# Side-chain replacements in a nanobody designed against a DUF861 protein

The target was a DUF861 domain-containing protein from Rhodobacterales.

Target sequence: MAARFFALDPHGPQGGIQPGSSIDIANVLSGTPNERSASFASLGARFDVGIFVSDAYEERIDDYPVFEVMVILDGHATAESDDGVVTALEPGRVYLLEPGWSGTWRQSEAVRKFTVVFQP

Starting nanobody, numbered sequentially along the chain: QVQLVETGGGLVQPGGSLKLSCAASGSTVRPYYMGWYRQAPGKQRELVATMNFLGFTSSEDSVKGRFTISRDNAKNTVYLQMNSLKPEDTAVYYCNADQGYGKGGDYWGQGTQVTVSS

A model of the two together, with the target as the first chain:
Amino acid sequence: MAARFFALDPHGPQGGIQPGSSIDIANVLSGTPNERSASFASLGARFDVGIFVSDAYEERIDDYPVFEVMVILDGHATAESDDGVVTALEPGRVYLLEPGWSGTWRQSEAVRKFTVVFQP
Amino acid sequence: QVQLVETGGGLVQPGGSLKLSCAASGSTVRPYYMGWYRQAPGKQRELVATMNFLGFTSSEDSVKGRFTISRDNAKNTVYLQMNSLKPEDTAVYYCNADQGYGKGGDYWGQGTQVTVSS
């Protein structure tokens, strides 16, 4: 496989975006996420670059397992850490979620984002 | 602690298919880095396929296009769909659940034998 240099399509790779399974229904506090995702590139699934799309929902997160860089393309969300710090997620902004983080993710609308993930 | 039990192995003809299951208990494995490995007699254990927390997967070149790792979080189970099986795929297949760096290591199942022979 030849190395590539390419733009990430904000609507997904060829083949489209498929139903995903990263959101555990047991942790959903409200709404129905209808998660869809796709990978653009992966190194052993430890390092992965992808796109995620979900409908409005809220989720409890305990001890998040990965480093995740999020590039918000559309929609808004908030992340409230257990110590009370609230981070607003907005289009055109970039965020980092670190392993061990716990808190509540809230999306009052659909969100589309690129992600860069490292599972240590 | 996590316990992993592999099932689904057996004897199959070349070109055939098998689906292995790795049922986990003791803890939910969705946040773990999951893997299938195999070991043929007299050889070192080798990685076959992996899946991260997000559900994205990777497979080794020797099985790419033929083997697919998947999961069912409701059943706390990870699968390996094996298609177009070859005699060189004959091995004991092991499931691995890796908690990540600094979290106390990983867990292995007992293995399930896959034999590809005419």
């Amino acid at each position: 496989m030849a190395a590539r240099f390419f733009a990430l399509d904000p609507h997904g790779p060829q083949g489209g975006i498929q139903p995903g399974s990263s959101i555990d229904i047991a942790n959903v506090l409200s709404g129905t996420p209808n998660e869809r995702s796709a990978s653009f590139a992966s190194l052993g699934a430890r390092f992965d670059v992808g796109i995620f799309v979900s409908d409005a929902y809220e989720e409890r997160i305990d001890d998040y397992p990965v480093f995740e860089v999020m590039v918000i393309l559309d929609g808004h969300a908030t992340a409230e850490s257990d110590d009370g710090v609230v981070t607003a997620l907005e289009p055109g902004r970039v965020y980092l979620l670190e392993p061990g983080w716990s808190g509540t993710w809230r999306q009052s609308e659909a969100v589309r984002k690129f992600t860069v993930v490292f599972q240590p | 602690q996590v316990q992993l039990v592999e099932t689904g192995g057996g004897l199959v003809q070349p070109g055939g298919s098998l689906k292995l299951s790795c049922a986990a208990s003791g803890s939910t494995v969705r946040p773990y880095y999951m893997g299938w490995y195999r070991q043929a007699p007299g050889k070192q254990r080798e990685l076959v396929a992996t899946m991260n927390f997000l559900g994205f997967t990777s497979s080794e070149d020797s099985v790419k296009g033929r083997f697919t790792i998947s999961r069912d979080n409701a059943k706390n189970t990870v699968y390996l769909q094996m298609n177009s099986l070859k005699p060189e795929d004959t091995a004991v297949y092991y499931c691995n659940a890796d908690q990540g760096y600094g979290k106390g290591g990983d867990y292995w199942g007992q293995g399930t034998q896959v034999t590809v022979s005419s």

All structures and changes in binding described here were predicted by computation, and none was measured experimentally.

## 1. P31N, N52M and L54N

The P31N/N52M/L54N variant was predicted to leave the nanobody less able to bind the target than the starting design, which remained the baseline. In CDR1, P31 had rested against target P65 and made a backbone hydrogen bond to target Q119, whereas N31 only grazed them. In CDR2, M52 lay along target residues A45 to D48 but lacked the hydrogen bond from N52 to the A45 backbone. N54 exchanged leucine's packing against target S22, F52 and V117 for a hydrogen bond to D48. Other contacts shifted too, including the loss of hydrogen bonds to target G44, and no single replacement could be blamed.

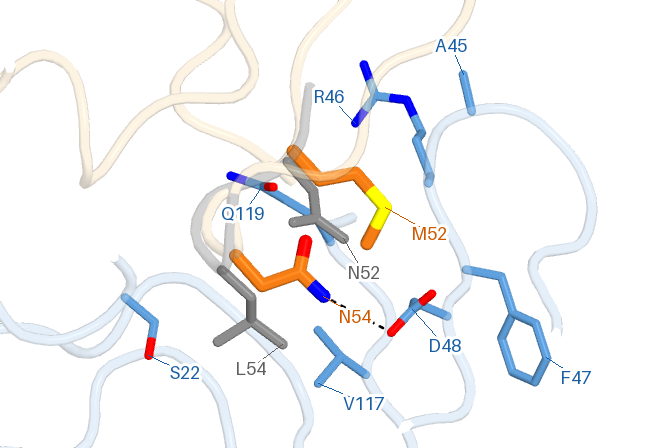
N52M and L54N near target S22, A45, D48 and V117, with old side chains in gray, new ones in orange and target residues in blue. In every panel, a dashed line is a polar contact in that particular model; a bond that most other predictions lack is treated as absent in the text.

## 2. F53Y

In the prediction, F53Y left the binder holding the target about as tightly as the baseline did, and it was not adopted. Like phenylalanine, tyrosine at this CDR2 position lay against target Y64, P65 and V66, with a backbone hydrogen bond to Q119. The extra hydroxyl appeared to be tolerated without finding a partner. A salt bridge between binder R30 and target D24 disappeared at no evident cost.

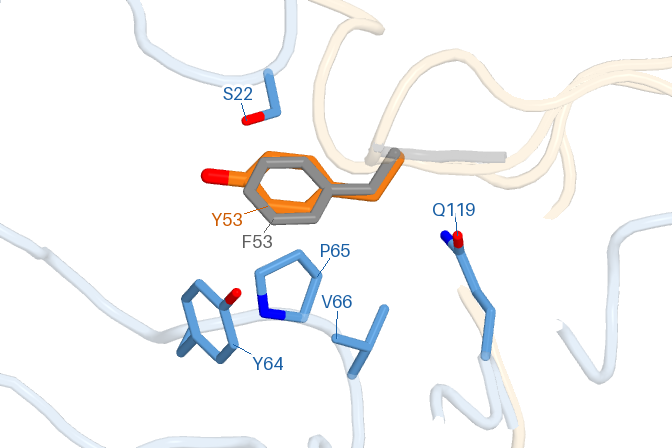
F53Y beside target Y64, P65, V66 and Q119.

## 3. R30N and P31L

With R30N and P31L in place, modelled engagement of the target was far worse than for the baseline. R30 had paired with target D24 and hydrogen-bonded to the backbone of target S22, while P31 met target P65 and Q119. No reliable complex emerged, so the new contacts were unknown. Losing arginine's reach or proline's restraint on CDR1 may have contributed.

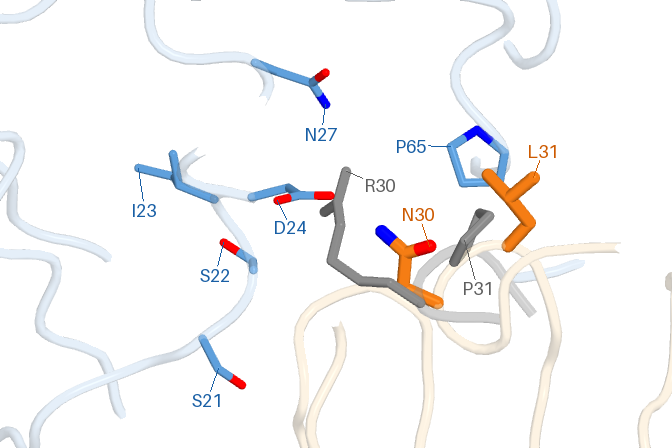
R30N and P31L with target S22, D24 and P65.

## 4. N52L

The N52L variant was expected to be far less able to bind the target than the baseline. In CDR2, N52 had both touched target A45 and hydrogen-bonded to its backbone. Leucine is similar in size but has no polar side-chain atoms, which suggested that the amide mattered here, although the variant could not be placed on the target with confidence.

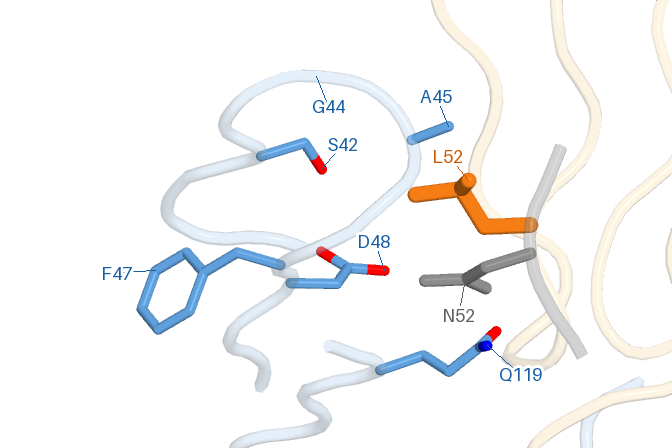
N52L near target G44, A45, F47 and D48.

## 5. T50L, G100M and Y101L

Together, T50L, G100M and Y101L left the binder with much weaker predicted binding than the baseline. T50 in CDR2 had hydrogen-bonded to the backbone of target G44. In CDR3, Y101 had leaned on target P120, which G100 only brushed. The modelled arrangement was too uncertain to interpret, leaving the lost hydroxyl at 50, added bulk at 100 and lost ring at 101 as possible causes.

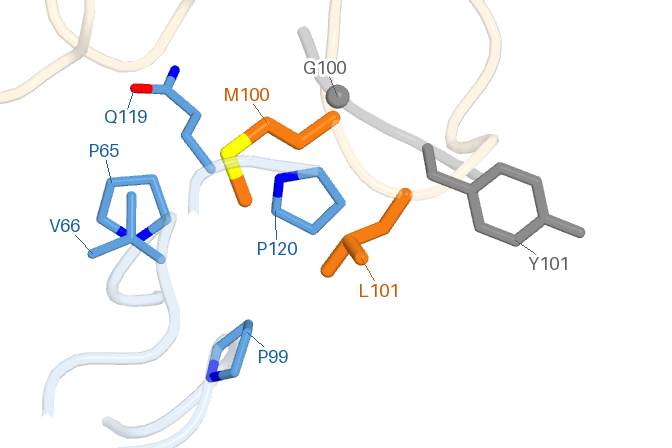
Y101L and G100M near target P65, P99 and P120.

## 6. P31L, L54N and F56V

With P31L, L54N and F56V in place, the target was predicted to be engaged less well than by the baseline. L31 still touched target P65 but lost the backbone hydrogen bond to Q119, and N54 kept contact with target S22 but not F52 or V117. The F56 ring in CDR2 had covered target strand residues S37, A38, S39, D48 and F52, whereas valine reached only A45 and D48. Poorer coverage of the target's nonpolar surface was a plausible cause, though the replacements were not separated.

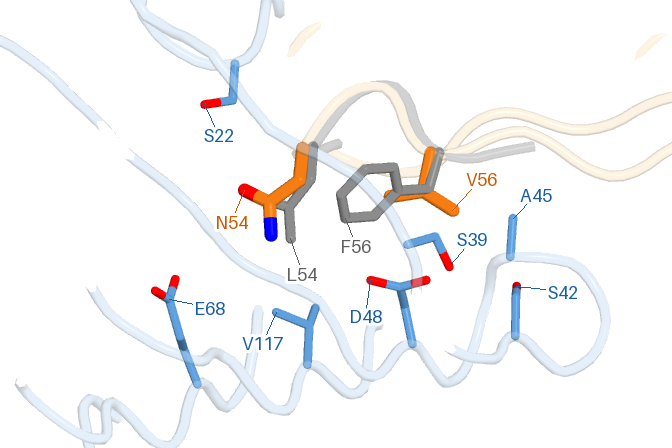
F56V and L54N with target S22, S39, A45, D48 and V117.

## 7. F53H

The F53H variant was computed to be much less able to bind than the baseline. Phenylalanine had fitted against the target loop formed by Y64, P65 and V66, and histidine gave no dependable bound structure. Its ring is smaller and more polar, suggesting that aromatic character alone was insufficient for this largely hydrophobic patch.

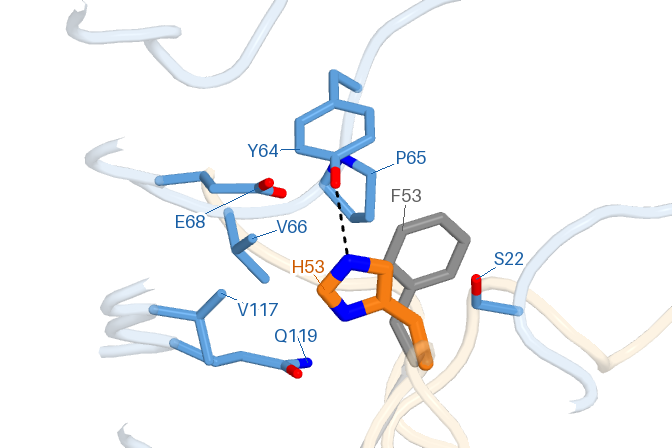
F53H beside target Y64, P65, V66 and E68.

## 8. R30S

R30S left the binder attached far less tightly than the baseline, according to the prediction. Serine is uncharged and probably too short to span the distance from CDR1 to target S22 and D24 as arginine had. This remained an inference, because the variant's position on the target was unresolved.

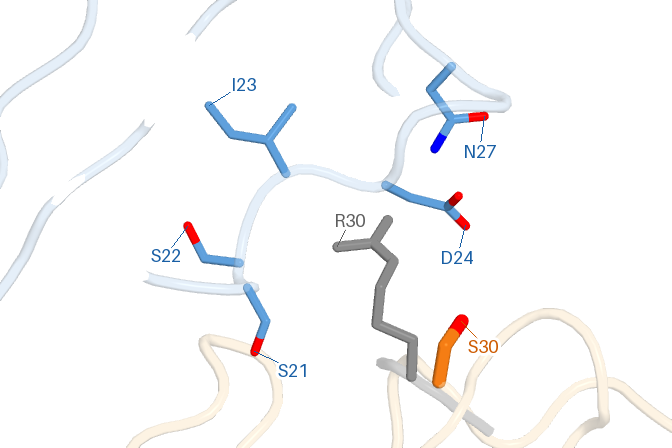
R30S near target S21, S22 and D24.

## 9. R30Q

With R30Q in place, computed engagement was worse than for the baseline, which was still the starting design. Glutamine preserved the hydrogen bond to the target S22 backbone but lost both packing and charge pairing with D24. The penalty was milder than with serine, consistent with a benefit from length. Because variant 2 had lost the salt bridge without harm, charge alone seemed an incomplete explanation.

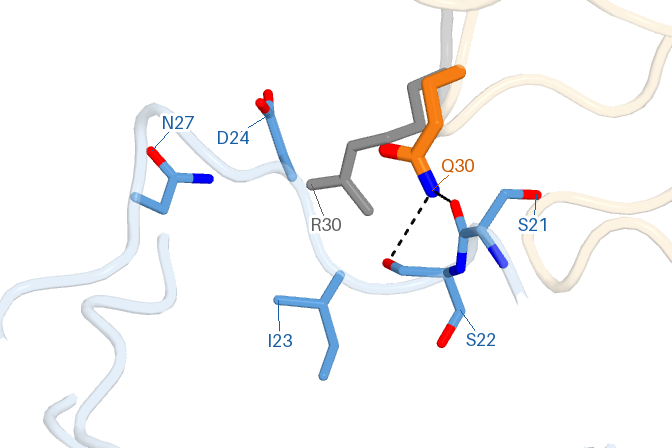
R30Q near target S21, S22 and D24.

## 10. Y33F and L54M

The Y33F/L54M variant was predicted to be better able to bind the target, and it became the baseline. In CDR1, F33 retained packing against target A45, R46 and Q119 while giving up tyrosine's hydrogen bond to the G44 backbone. M54 stayed on target F52 and V117 but no longer met S22. Flexible methionine may have fitted this nonpolar surface better, but the contacts did not explain the gain, and neither replacement was tested alone.

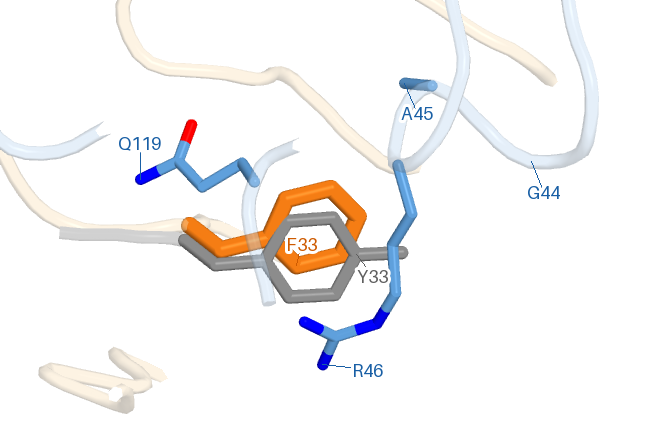
Y33F with target G44, A45, R46 and Q119.

## 11. F33L

F33L was expected to leave the nanobody binding much less tightly than the new baseline. The phenyl ring had lain against target A45, R46 and Q119, and no trustworthy complex was obtained with leucine. Since both tyrosine and phenylalanine had supported this packing, the site appeared to favor a broad, flat ring over a branched aliphatic group.

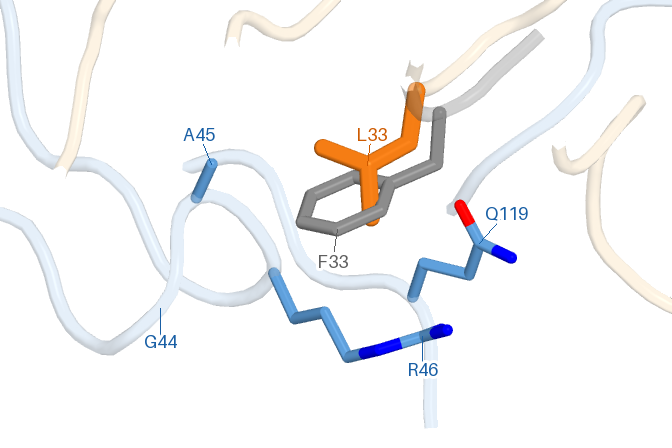
F33L with target G44, A45, R46 and Q119.

## 12. N52R, S58A and G100S

With N52R, S58A and G100S in place, predicted engagement fell far below that of the baseline. Previously, N52 had hydrogen-bonded to target A45, S58 in CDR2 had sat against target G44 and A45, and G100 had skimmed target P120. The new contacts could not be established. A bulky arginine at 52 was a reasonable suspect, given the result for N52L, but its effect was not isolated.

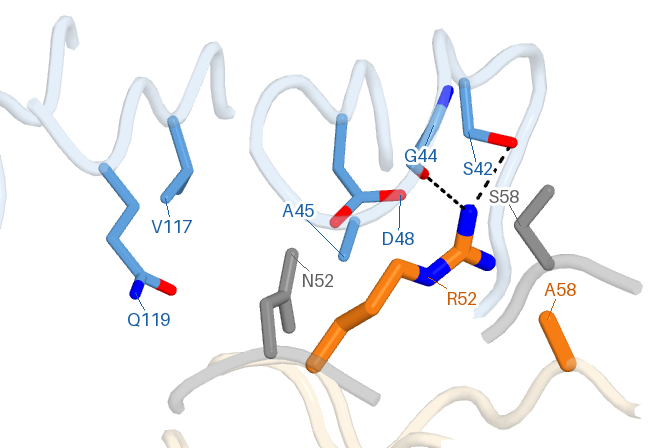
N52R and S58A near target S42, G44, A45 and D48.

## 13. Q99R

The Q99R variant was modelled as better able to bind the target and was carried forward as the baseline. Q99 in CDR3 had made no persistent contact, whereas arginine formed a salt bridge with target D63 and a hydrogen bond to its backbone. Binder K103 lost its own salt bridge to D63. The exchange was probably favorable because arginine could engage both the side chain and the main chain of this acidic loop residue.

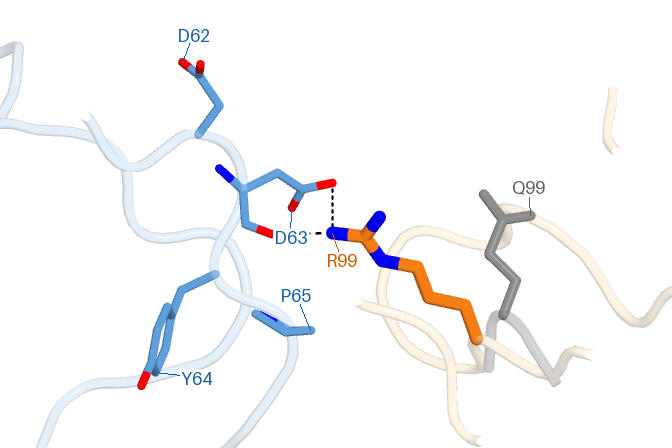
Q99R beside target D62, D63, Y64 and P65.

## 14. F53K and D98G

F53K and D98G left the binder with a far weaker predicted hold on the target than the baseline had. The first put a charged chain in place of the ring that met target S22, Y64, P65 and V66. The second removed the CDR3 carboxylate that paired with target R46. Either could have been damaging, and no credible bound geometry was available to distinguish them.

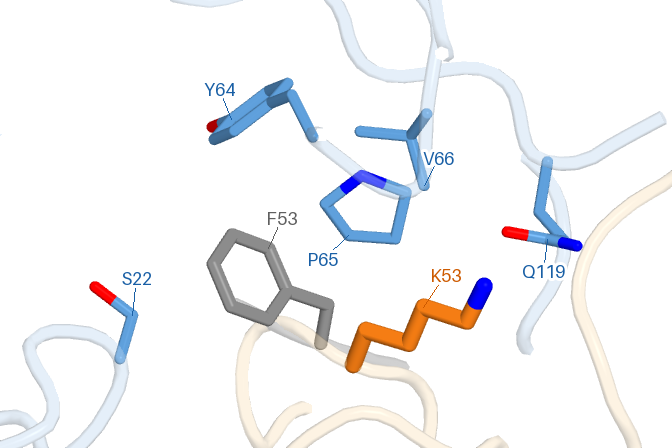
F53K beside target S22, Y64, P65 and V66.

## 15. T50V and F53W

With T50V and F53W in place, the target was engaged less well in the model than by the baseline. Valine resembles threonine in shape but lacks its hydroxyl, and the hydrogen bond to target G44 was lost. W53 kept phenylalanine's contacts and added packing against target Q119. However, binder M54 shifted from target F52 to S22, binder F56 left target S37, and framework N73 lost its hydrogen bond to target S21. The larger ring may have displaced its neighbors, although the missing hydroxyl could also have been responsible.

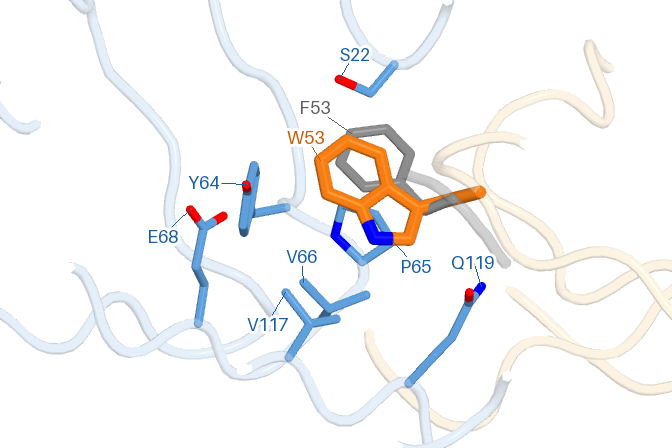
F53W among target S22, Y64, P65, V66 and Q119.

## 16. F53Y

The F53Y variant, now made with F33, M54 and R99 present, was predicted to be about as able to bind as the baseline and was not retained. Tyrosine preserved the contacts with target Y64, P65, V66 and Q119 but not S22, which binder M54 touched instead. Binder K103 regained its salt bridge to target D63 without apparent net benefit.

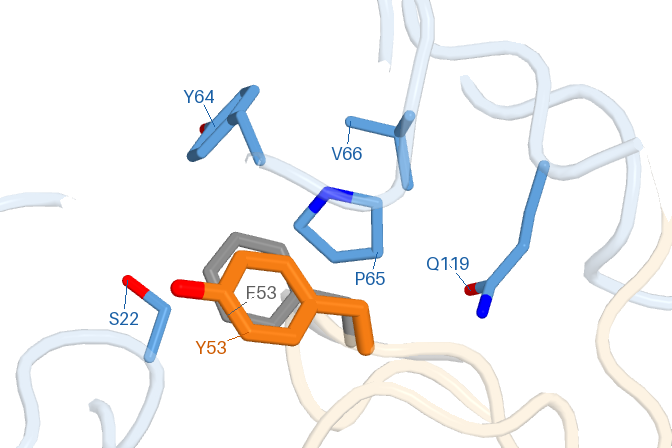
F53Y with target S22, Y64, P65, V66 and Q119.

## 17. S58A

S58A left computed binding about as tight as before, and the baseline was unchanged. Serine had touched target G44 and A45, whereas alanine touched only G44. The serine hydroxyl had made no hydrogen bond to the target, which may explain why it was dispensable.

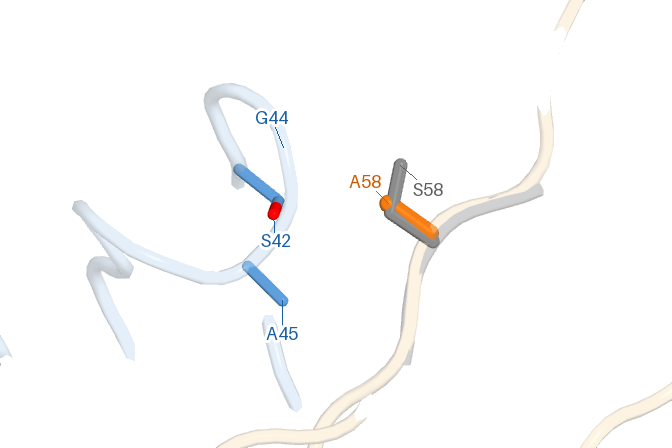
S58A near target S42, G44 and A45.

## 18. V29F, F53Y and S58A

With V29F, F53Y and S58A in place, predicted engagement was better than for the baseline, and all three were carried forward. Neither valine nor phenylalanine at CDR1 position 29 made lasting contact with the target. Y53 kept phenylalanine's contacts except with target S22, and A58 lay against target G44 and A45. Elsewhere, binder R30 gained a hydrogen bond to the target S21 backbone, and M54 added packing against target S22 and E68. Because F53Y and S58A had each been neutral alone, F29 may have helped indirectly by reshaping CDR1, but a joint effect could not be excluded.

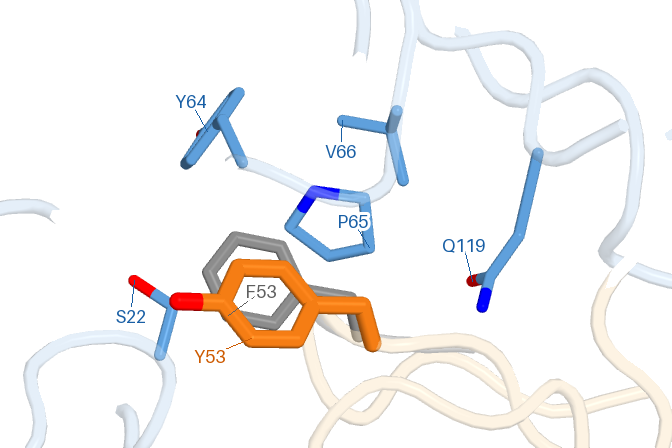
F53Y alongside target S22, Y64, P65, V66 and Q119.

## 19. Y53F and M54K

The Y53F/M54K variant was predicted to be far less able to bind than the baseline and was discarded. F53 remained against target Y64, P65 and V66 but lost the backbone hydrogen bond to Q119. K54 still touched target S22, F52 and V117, and formed a salt bridge with E68. Phenylalanine and tyrosine had previously been interchangeable at 53, so lysine was the likelier cause. The salt bridge may not have repaid the cost of stripping water from a charge beside nonpolar residues.

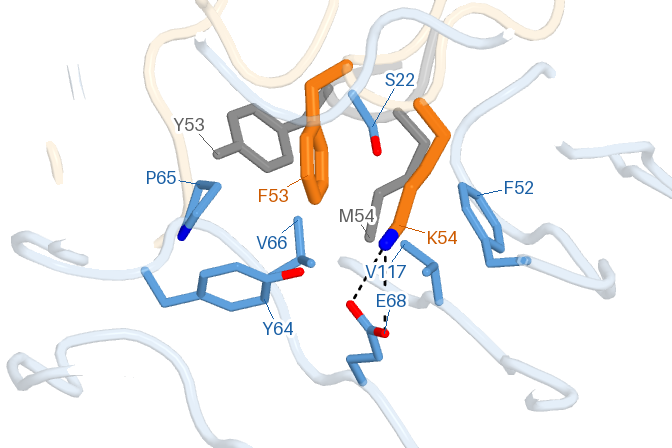
M54K and Y53F with target F52, Y64, P65, V66, E68 and V117.

## Final design and interface preferences

Variant 18 was the best design overall, with far better predicted binding than the starting nanobody. It carried V29F, Y33F, F53Y, L54M, S58A and Q99R.

Final sequence: QVQLVETGGGLVQPGGSLKLSCAASGSTFRPYFMGWYRQAPGKQRELVATMNYMGFTASEDSVKGRFTISRDNAKNTVYLQMNSLKPEDTAVYYCNADRGYGKGGDYWGQGTQVTVSS

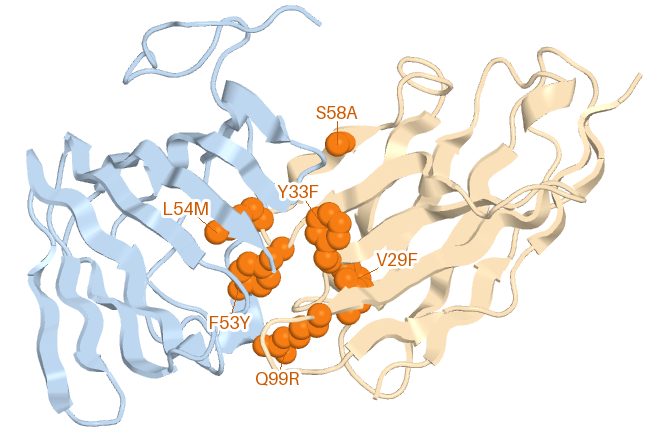
The final complex, with the target in pale blue, the binder in pale orange and side chains that differ from the start as orange spheres.

The predictions favored an aromatic and hydrophobic center. This comprised binder F33 against target A45, R46 and Q119, phenylalanine or tyrosine at 53 against target Y64 to V66, and an uncharged, nonpolar chain such as methionine at 54 against target F52 and V117. Binder P31 and F56 extended the packing, although both were changed only in combinations.

Around this center, the favored designs hydrogen-bonded to the backbone of target G44 and A45 through binder T50 and N52. They also matched charges, pairing binder R30 with target D24, binder D98 with target R46, and binder R99 with target D63. Single replacements supported R30, N52 and R99 most directly. Position 58 accepted serine or alanine, and F29 belonged to the best combination despite making no steady contact.

The predictions argued against shortening R30, replacing the ring at 33 with leucine, removing the amide at 52 or placing histidine at 53. With less certainty, they also disfavored losing the hydroxyl at 50, lysine or tryptophan at 53, and asparagine or lysine at 54, even where the new side chain gained a contact.